# Editing a nanobody against a stress responsive A/B barrel protein

The target is a stress responsive A/B barrel domain protein from Eubacteriales.

Target sequence: MYPLFGIINIEITLRGDVKVIKHIILWNFQEGKGSEEDKLKIKNELEGLKDKIPGIIKIEVVTTPIAGSNADIMLNSTFESIEDLNNYQVHEEHIKVAEFVRSITCNRMCMDFFSVDD

Starting nanobody, numbered sequentially along its chain: QVQLVESGGGLVQPGGSLRLSCAASGFEFKYSFMNWVRQPPGKGLEWVSGIAPFLGYTTYADSVEGRFTIIRDNDKKMVYLQMTSLKTEDTAVYYCARELDIYISNDLDNLEVEGQGTQVTVSS

Computed backbone of the complex, before any changes:
């Protein structure tokens, strides 16, 4: 006997009741930084962490804000759990990328929150 | 327990040189951003220099750039400050500090100052 779609969705949601963690970062470039080379390097190094650090569901770097934006770069990342995000923060590969990023950026803002991701 | 032990201070003439040392223990030194701060006589703390753990990017306050060099040795868990061309305004107690949040640089509120410091006096 197949359960109703609503029941299947409820059971899938309950069985997967783990919410994902969104890790959203905004920056500006330091004065005199933010060349196209800088943008490409920051994007490639941050997005490349997906292959190096466990627990990353999705990671995207946006370097092309539209007019009216006051931020220059966004990290849009999604993690399986708070534990995975915490381990990411202290991971050697992430720290290497972070030290480069902070050498060319400023005004870092961070929002971490629970989400249900499709 | 985090411990930071500064040494190498002393009395020098203007134009002289000193090398400060900081011995660190009680935390993951090889993953930590390390800094020097100083407290001139009768003043608050001011940031001097910082060094990144892996790629070794260095930063300096404008007042010391070109004269001071920050160095780290991860095997020995040491940070050094090589000071040259010393001026009377460099007179201060010098402290090393680790960063609490790796995303915040050059911010005194983000620095853990645990040691007694080492006195540097630049005088004729």

All structures and binding outcomes here are computed predictions, not measurements.

## Around the target's Glu99 and Arg102

The first design puts arginine in place of the binder's Phe33, and the modelled interface deteriorates sharply. The phenylalanine ring rests against the target's Glu99 and Arg102, whereas the arginine variant cannot be placed on the target with confidence. Losing the ring and bringing a positive charge close to Arg102 may both contribute. The starting design remains the current lead.

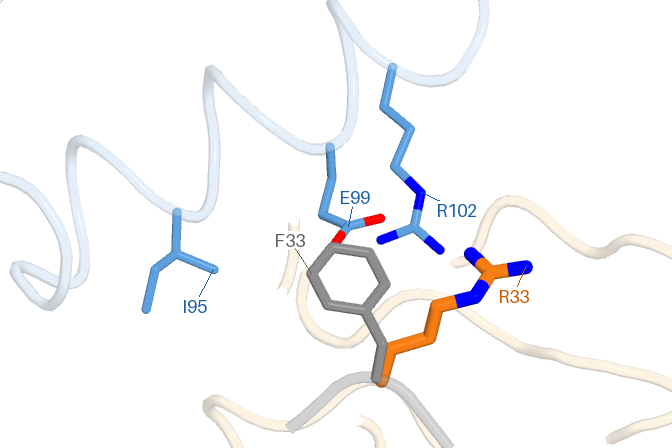
Arginine (orange) in place of the binder's Phe33 (gray), with the target's Ile95, Glu99 and Arg102 in blue. These views use one predicted model apiece and draw its polar contacts as dashes; only those that persist from model to model count as bonds in the text.

With arginine in place of the binder's Gly56, the modelled interaction gets weaker. Glycine only grazes the target's Glu99, yet replacing it leaves the binding geometry uncertain. That faint contact explains little, though glycine may allow a backbone shape that arginine resists.

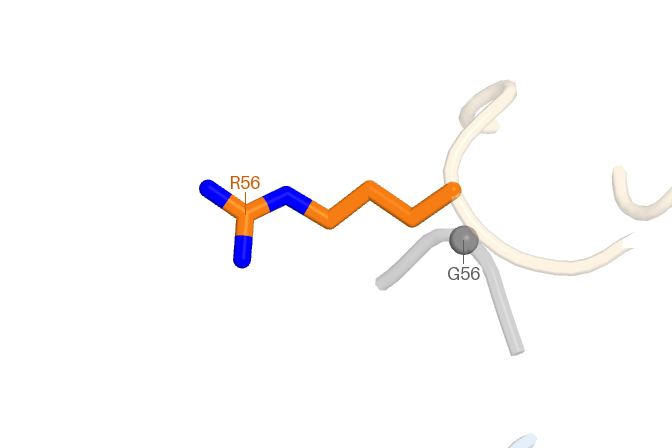
Arginine in place of the binder's Gly56, with no target residue near enough to draw.

Glutamate in place of the binder's Ile104 leaves the modelled interface about the same. Isoleucine just brushes the target's Arg102, and glutamate finds no lasting partner despite its complementary charge. The edit is not kept.

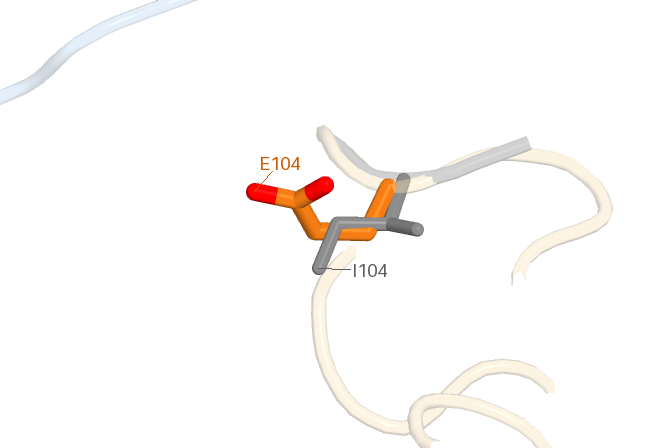
Glutamate in place of the binder's Ile104, with no target residue in drawing range.

Threonine in place of the binder's Leu55 is level with the current lead by the score. Both residues lie against the target's Glu99 and make a backbone hydrogen bond to it, and threonine adds a further hydrogen bond. Elsewhere, the binder's Tyr103 gains contact with the target's Ala98, while its Tyr57 loses contact with the target's Glu99. These changes may cancel out, and leucine stays.

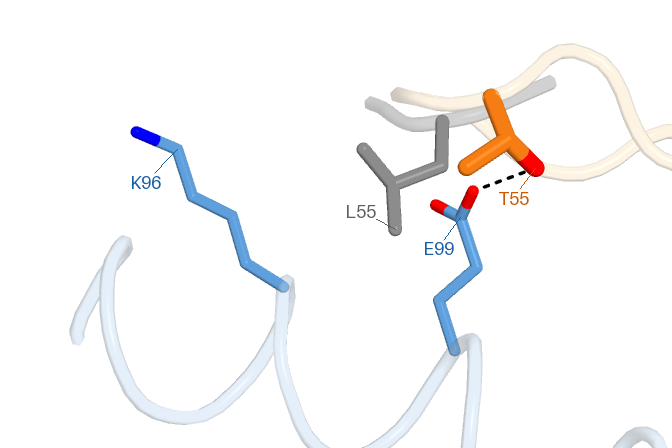
Threonine in place of the binder's Leu55, beside the target's Lys96 and Glu99.

The binder has a Glu99 of its own, and with aspartate in its place the modelled interface deteriorates. Glutamate forms a salt bridge with the target's Arg102, while the aspartate variant has no reliable placement. Aspartate keeps the charge but is one carbon shorter, so reach probably matters here.

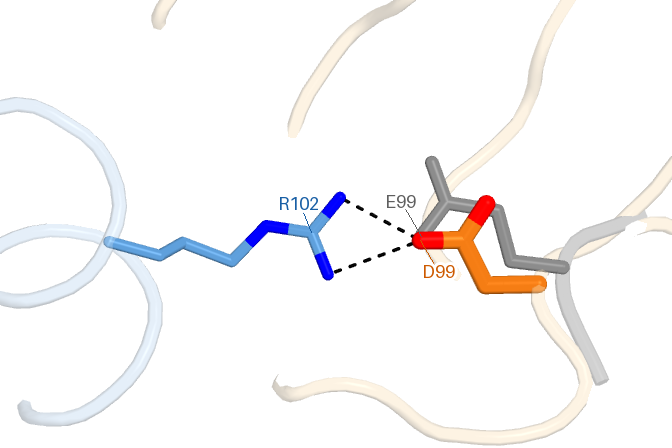
Aspartate in place of the binder's Glu99, with the target's Arg102.

## The binder's loops along the target helix

Asparagine in place of the binder's Pro53 is inferior by the score. Proline only skims the target's Ile95 and Glu99, but with asparagine no dependable complex emerges. Because proline restricts the backbone, its role may be to hold neighbouring loop residues in position.

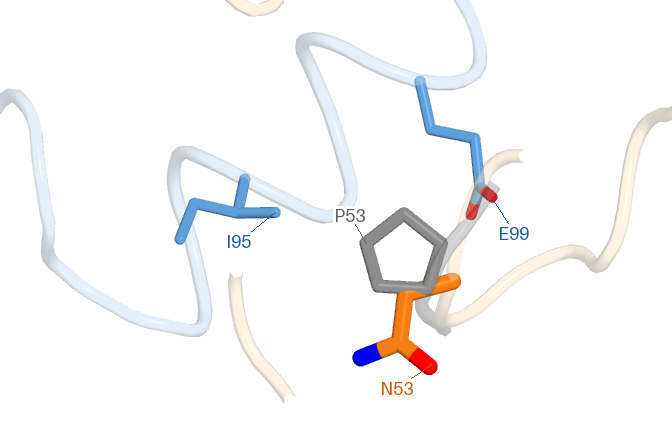
Asparagine in place of the binder's Pro53, near the target's Ile95 and Glu99.

When lysine takes the place of the binder's Phe54, the modelled interaction gets much weaker. Phenylalanine nestles against the target's Glu92, Ile95 and Lys96, with a backbone hydrogen bond to the target's Glu99. The lysine variant has no convincing fit. A flexible, charged chain probably covers this patch poorly, and Lys96 may repel it.

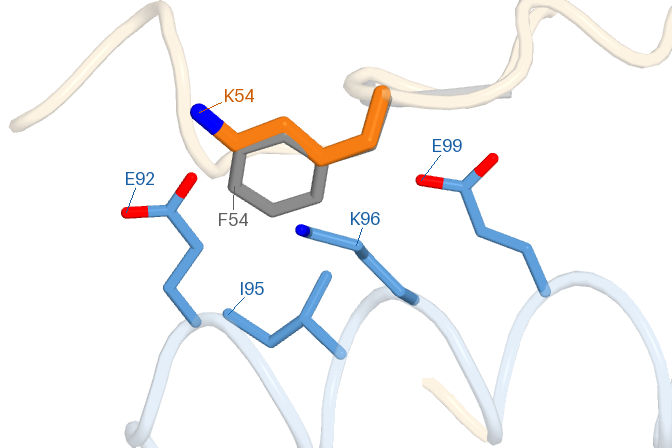
Lysine in place of the binder's Phe54, with the target's Glu92, Ile95, Lys96 and Glu99.

Valine in place of the binder's Ile104 makes little difference by the score. The glancing contact with the target's Arg102 goes, and nothing steady replaces it. Together with the glutamate result, this suggests that the side chain contributes little to the interface. Isoleucine is retained.

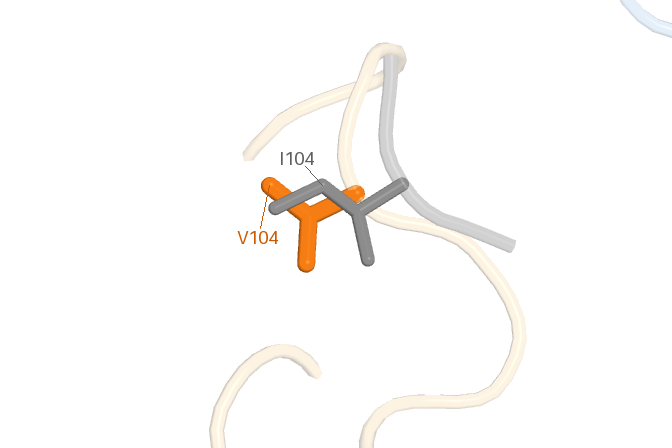
Valine in place of the binder's Ile104, with no target residue close enough to show.

The next design pairs threonine in place of the binder's Phe54 with tyrosine in place of its Ile102, and the modelled interface deteriorates. In the current lead, Phe54 covers the patch around the target's Ile95, and Ile102 makes a backbone hydrogen bond to the target's Arg102. With both edits, the binder's placement becomes uncertain. The lost ring at 54, the added bulk at 102, or both could be responsible.

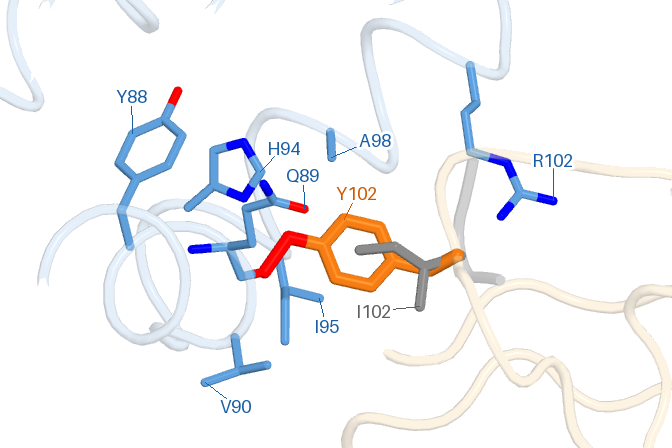
Tyrosine in place of the binder's Ile102, among the target's Tyr88, Gln89, Val90, His94, Ile95, Ala98 and Arg102.

## Beside the target's Gln89 and Arg108

With asparagine in place of the binder's Tyr103, the modelled interface improves. Tyrosine leans on the target's Gln89, His94 and Arg108 and hydrogen bonds to His94. Asparagine gives up His94, stays against Arg108, and hydrogen bonds to both Gln89 and Arg108. Its compact amide can both donate and accept hydrogen bonds, which seems to suit these polar partners. This design becomes the current lead.

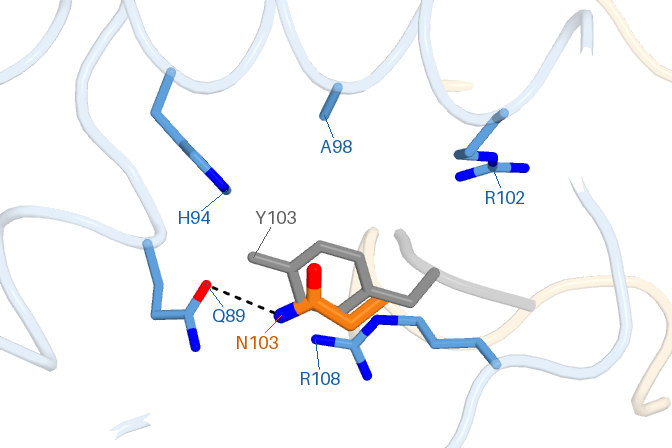
Asparagine in place of the binder's Tyr103, with the target's Gln89, His94, Ala98, Arg102 and Arg108.

Arginine in place of the binder's Gly56, now combined with glutamate in place of its Asn103, is far inferior by the score. In the current lead, Gly56 makes a backbone hydrogen bond to the target's Glu99, and Asn103 bonds to the target's Gln89 and Arg108. The variant yields no trustworthy arrangement. Arg56 was already unfavorable alone in the starting design, so the share due to glutamate is unclear.

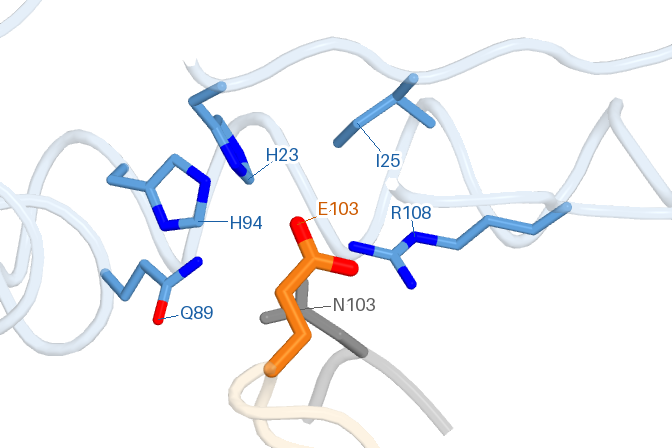
Glutamate in place of the binder's Asn103, with the target's His23, Ile25, Gln89, His94 and Arg108.

## The target's helix face from Glu92 to Glu99

Serine in place of the binder's Ala52 makes the modelled interaction stronger. Alanine simply sits against the target's Glu99, while serine keeps that contact and adds a hydrogen bond. The binder's Phe54 also settles against this glutamate, although Gly56 loses its backbone bond to it. A small hydroxyl group appears well matched to the nearby carboxylate, and Ser52 joins Asn103 in the current lead.

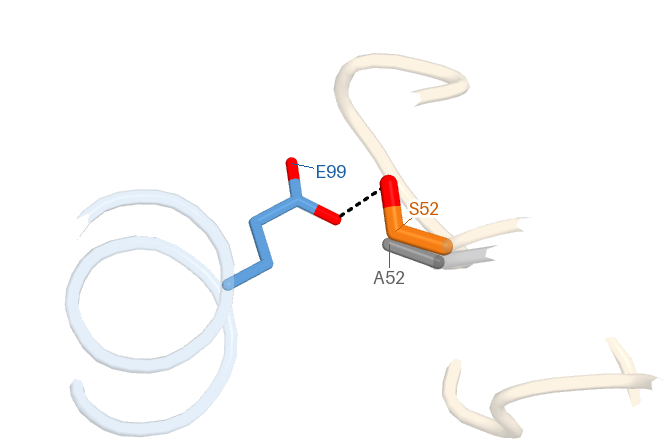
Serine in place of the binder's Ala52, next to the target's Glu99.

With tyrosine in place of the binder's Phe54, the modelled interface deteriorates. Both rings lie against the target's Ile95, Lys96 and Glu99, and the backbone hydrogen bond to that glutamate persists. The contacts do not explain the result, though the extra hydroxyl may be awkward to accommodate.

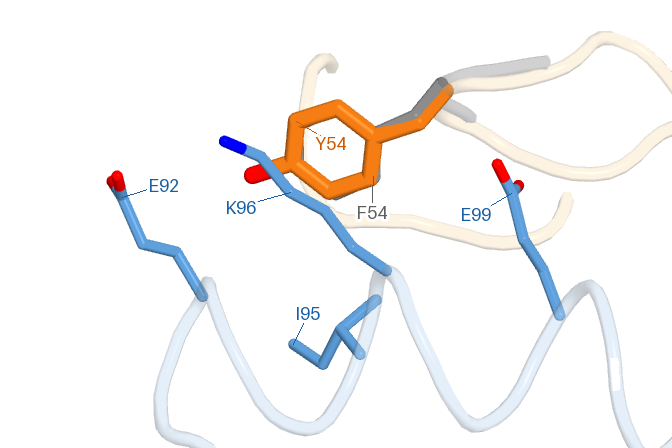
Tyrosine in place of the binder's Phe54, facing the target's Glu92, Ile95, Lys96 and Glu99.

Leucine in place of the binder's Phe54 is also inferior by the score. It keeps the contacts with the target's Ile95 and Lys96 and the backbone bond to the target's Glu99. However, it no longer rests against that glutamate, which the binder's Pro53 now does. Hydrophobicity alone seems insufficient without the broad, flat ring, and Phe54 stays.

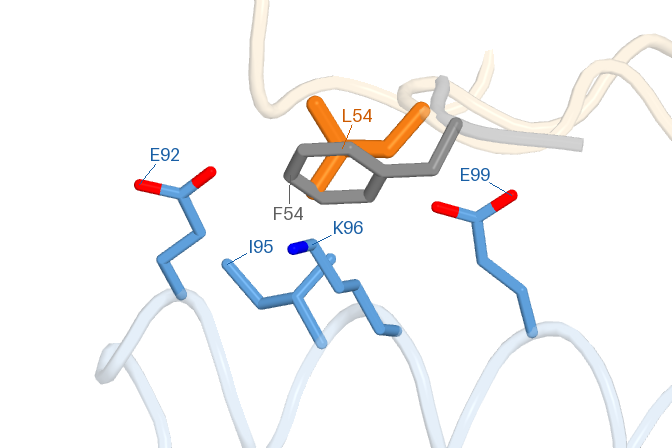
Leucine in place of the binder's Phe54, alongside the target's Glu92, Ile95, Lys96 and Glu99.

Another design puts leucine in place of the binder's Tyr31 and glycine in place of its Ser105, and the modelled interaction gets stronger. Leucine keeps tyrosine's contact with the target's Glu92 but not its hydrogen bond, and the binder's Phe54 regains contact with Glu92. Position 105 only brushes the target's Arg102, before and after. A closer fit around Glu92 or a more flexible loop could help, but neither edit is tested alone. Both pass into the current lead.

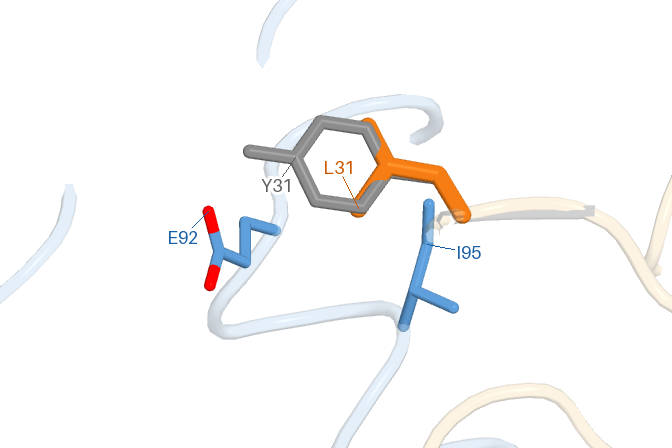
Leucine in place of the binder's Tyr31, with the target's Glu92 and Ile95.

Arginine in place of the binder's Ser52 makes the modelled interface deteriorate sharply. Serine tucks against the target's Glu99 and hydrogen bonds to it, while the arginine variant cannot be positioned reliably. Although its charge complements glutamate, arginine is probably too large for a space that accepts alanine and serine. The edit is dropped.

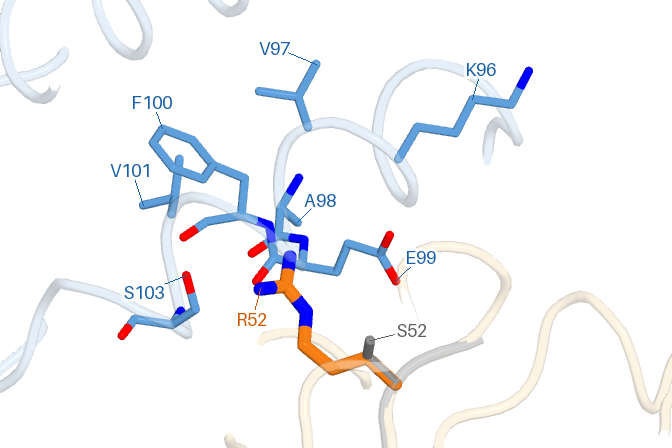
Arginine in place of the binder's Ser52, laid onto the earlier design's pose, with the target's Lys96, Val97, Ala98, Glu99, Phe100, Val101 and Ser103.

## What this target wants from a binder

The best design overall carries Leu31, Ser52, Asn103 and Gly105. It is far superior to the start by the score, and its interface is predicted with confidence.

Final sequence: QVQLVESGGGLVQPGGSLRLSCAASGFEFKLSFMNWVRQPPGKGLEWVSGISPFLGYTTYADSVEGRFTIIRDNDKKMVYLQMTSLKTEDTAVYYCARELDINIGNDLDNLEVEGQGTQVTVSS

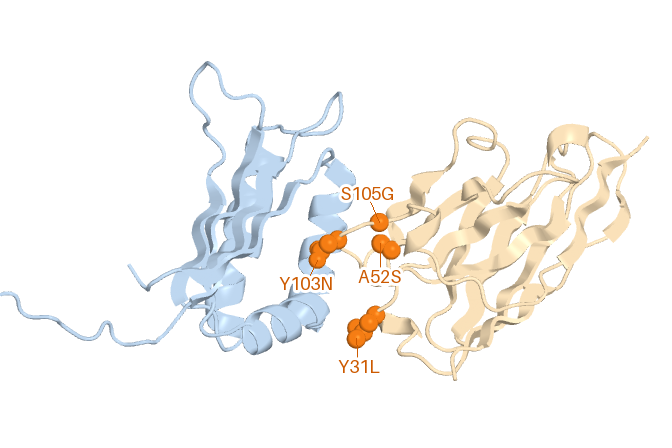
The whole final complex, with the target pale blue, the binder pale orange and the side chains that differ from the start as orange spheres.

The predictions favor a binder that surrounds the target's helical Glu99 with close packing and hydrogen bonds. A small serine at binder position 52 supplies one such bond, and Phe54 and Leu55 add backbone bonds. Aromatic rings cover the helix. The binder's Phe54, preferred over every replacement tried, spans the target's Glu92, Ile95, Lys96 and Glu99. Its Phe33 meets the target's Glu99 and Arg102, and its Tyr57 meets the target's Glu99, Phe100 and Ser103.

The target's Arg102 is best served by a glutamate at binder position 99, with a backbone bond from the binder's Ile102. Beside the target's Gln89 and Arg108, the predictions favor a compact, neutral amide at binder position 103. The binder's Leu31 and Gly105 are supported as a pair, while positions 55 and 104 tolerate the substitutions tried.

On the binder, the predictions argue against long, positively charged side chains at 33, 52, 54 and 56, against shortening the acid at 99, and against trading Pro53 for asparagine.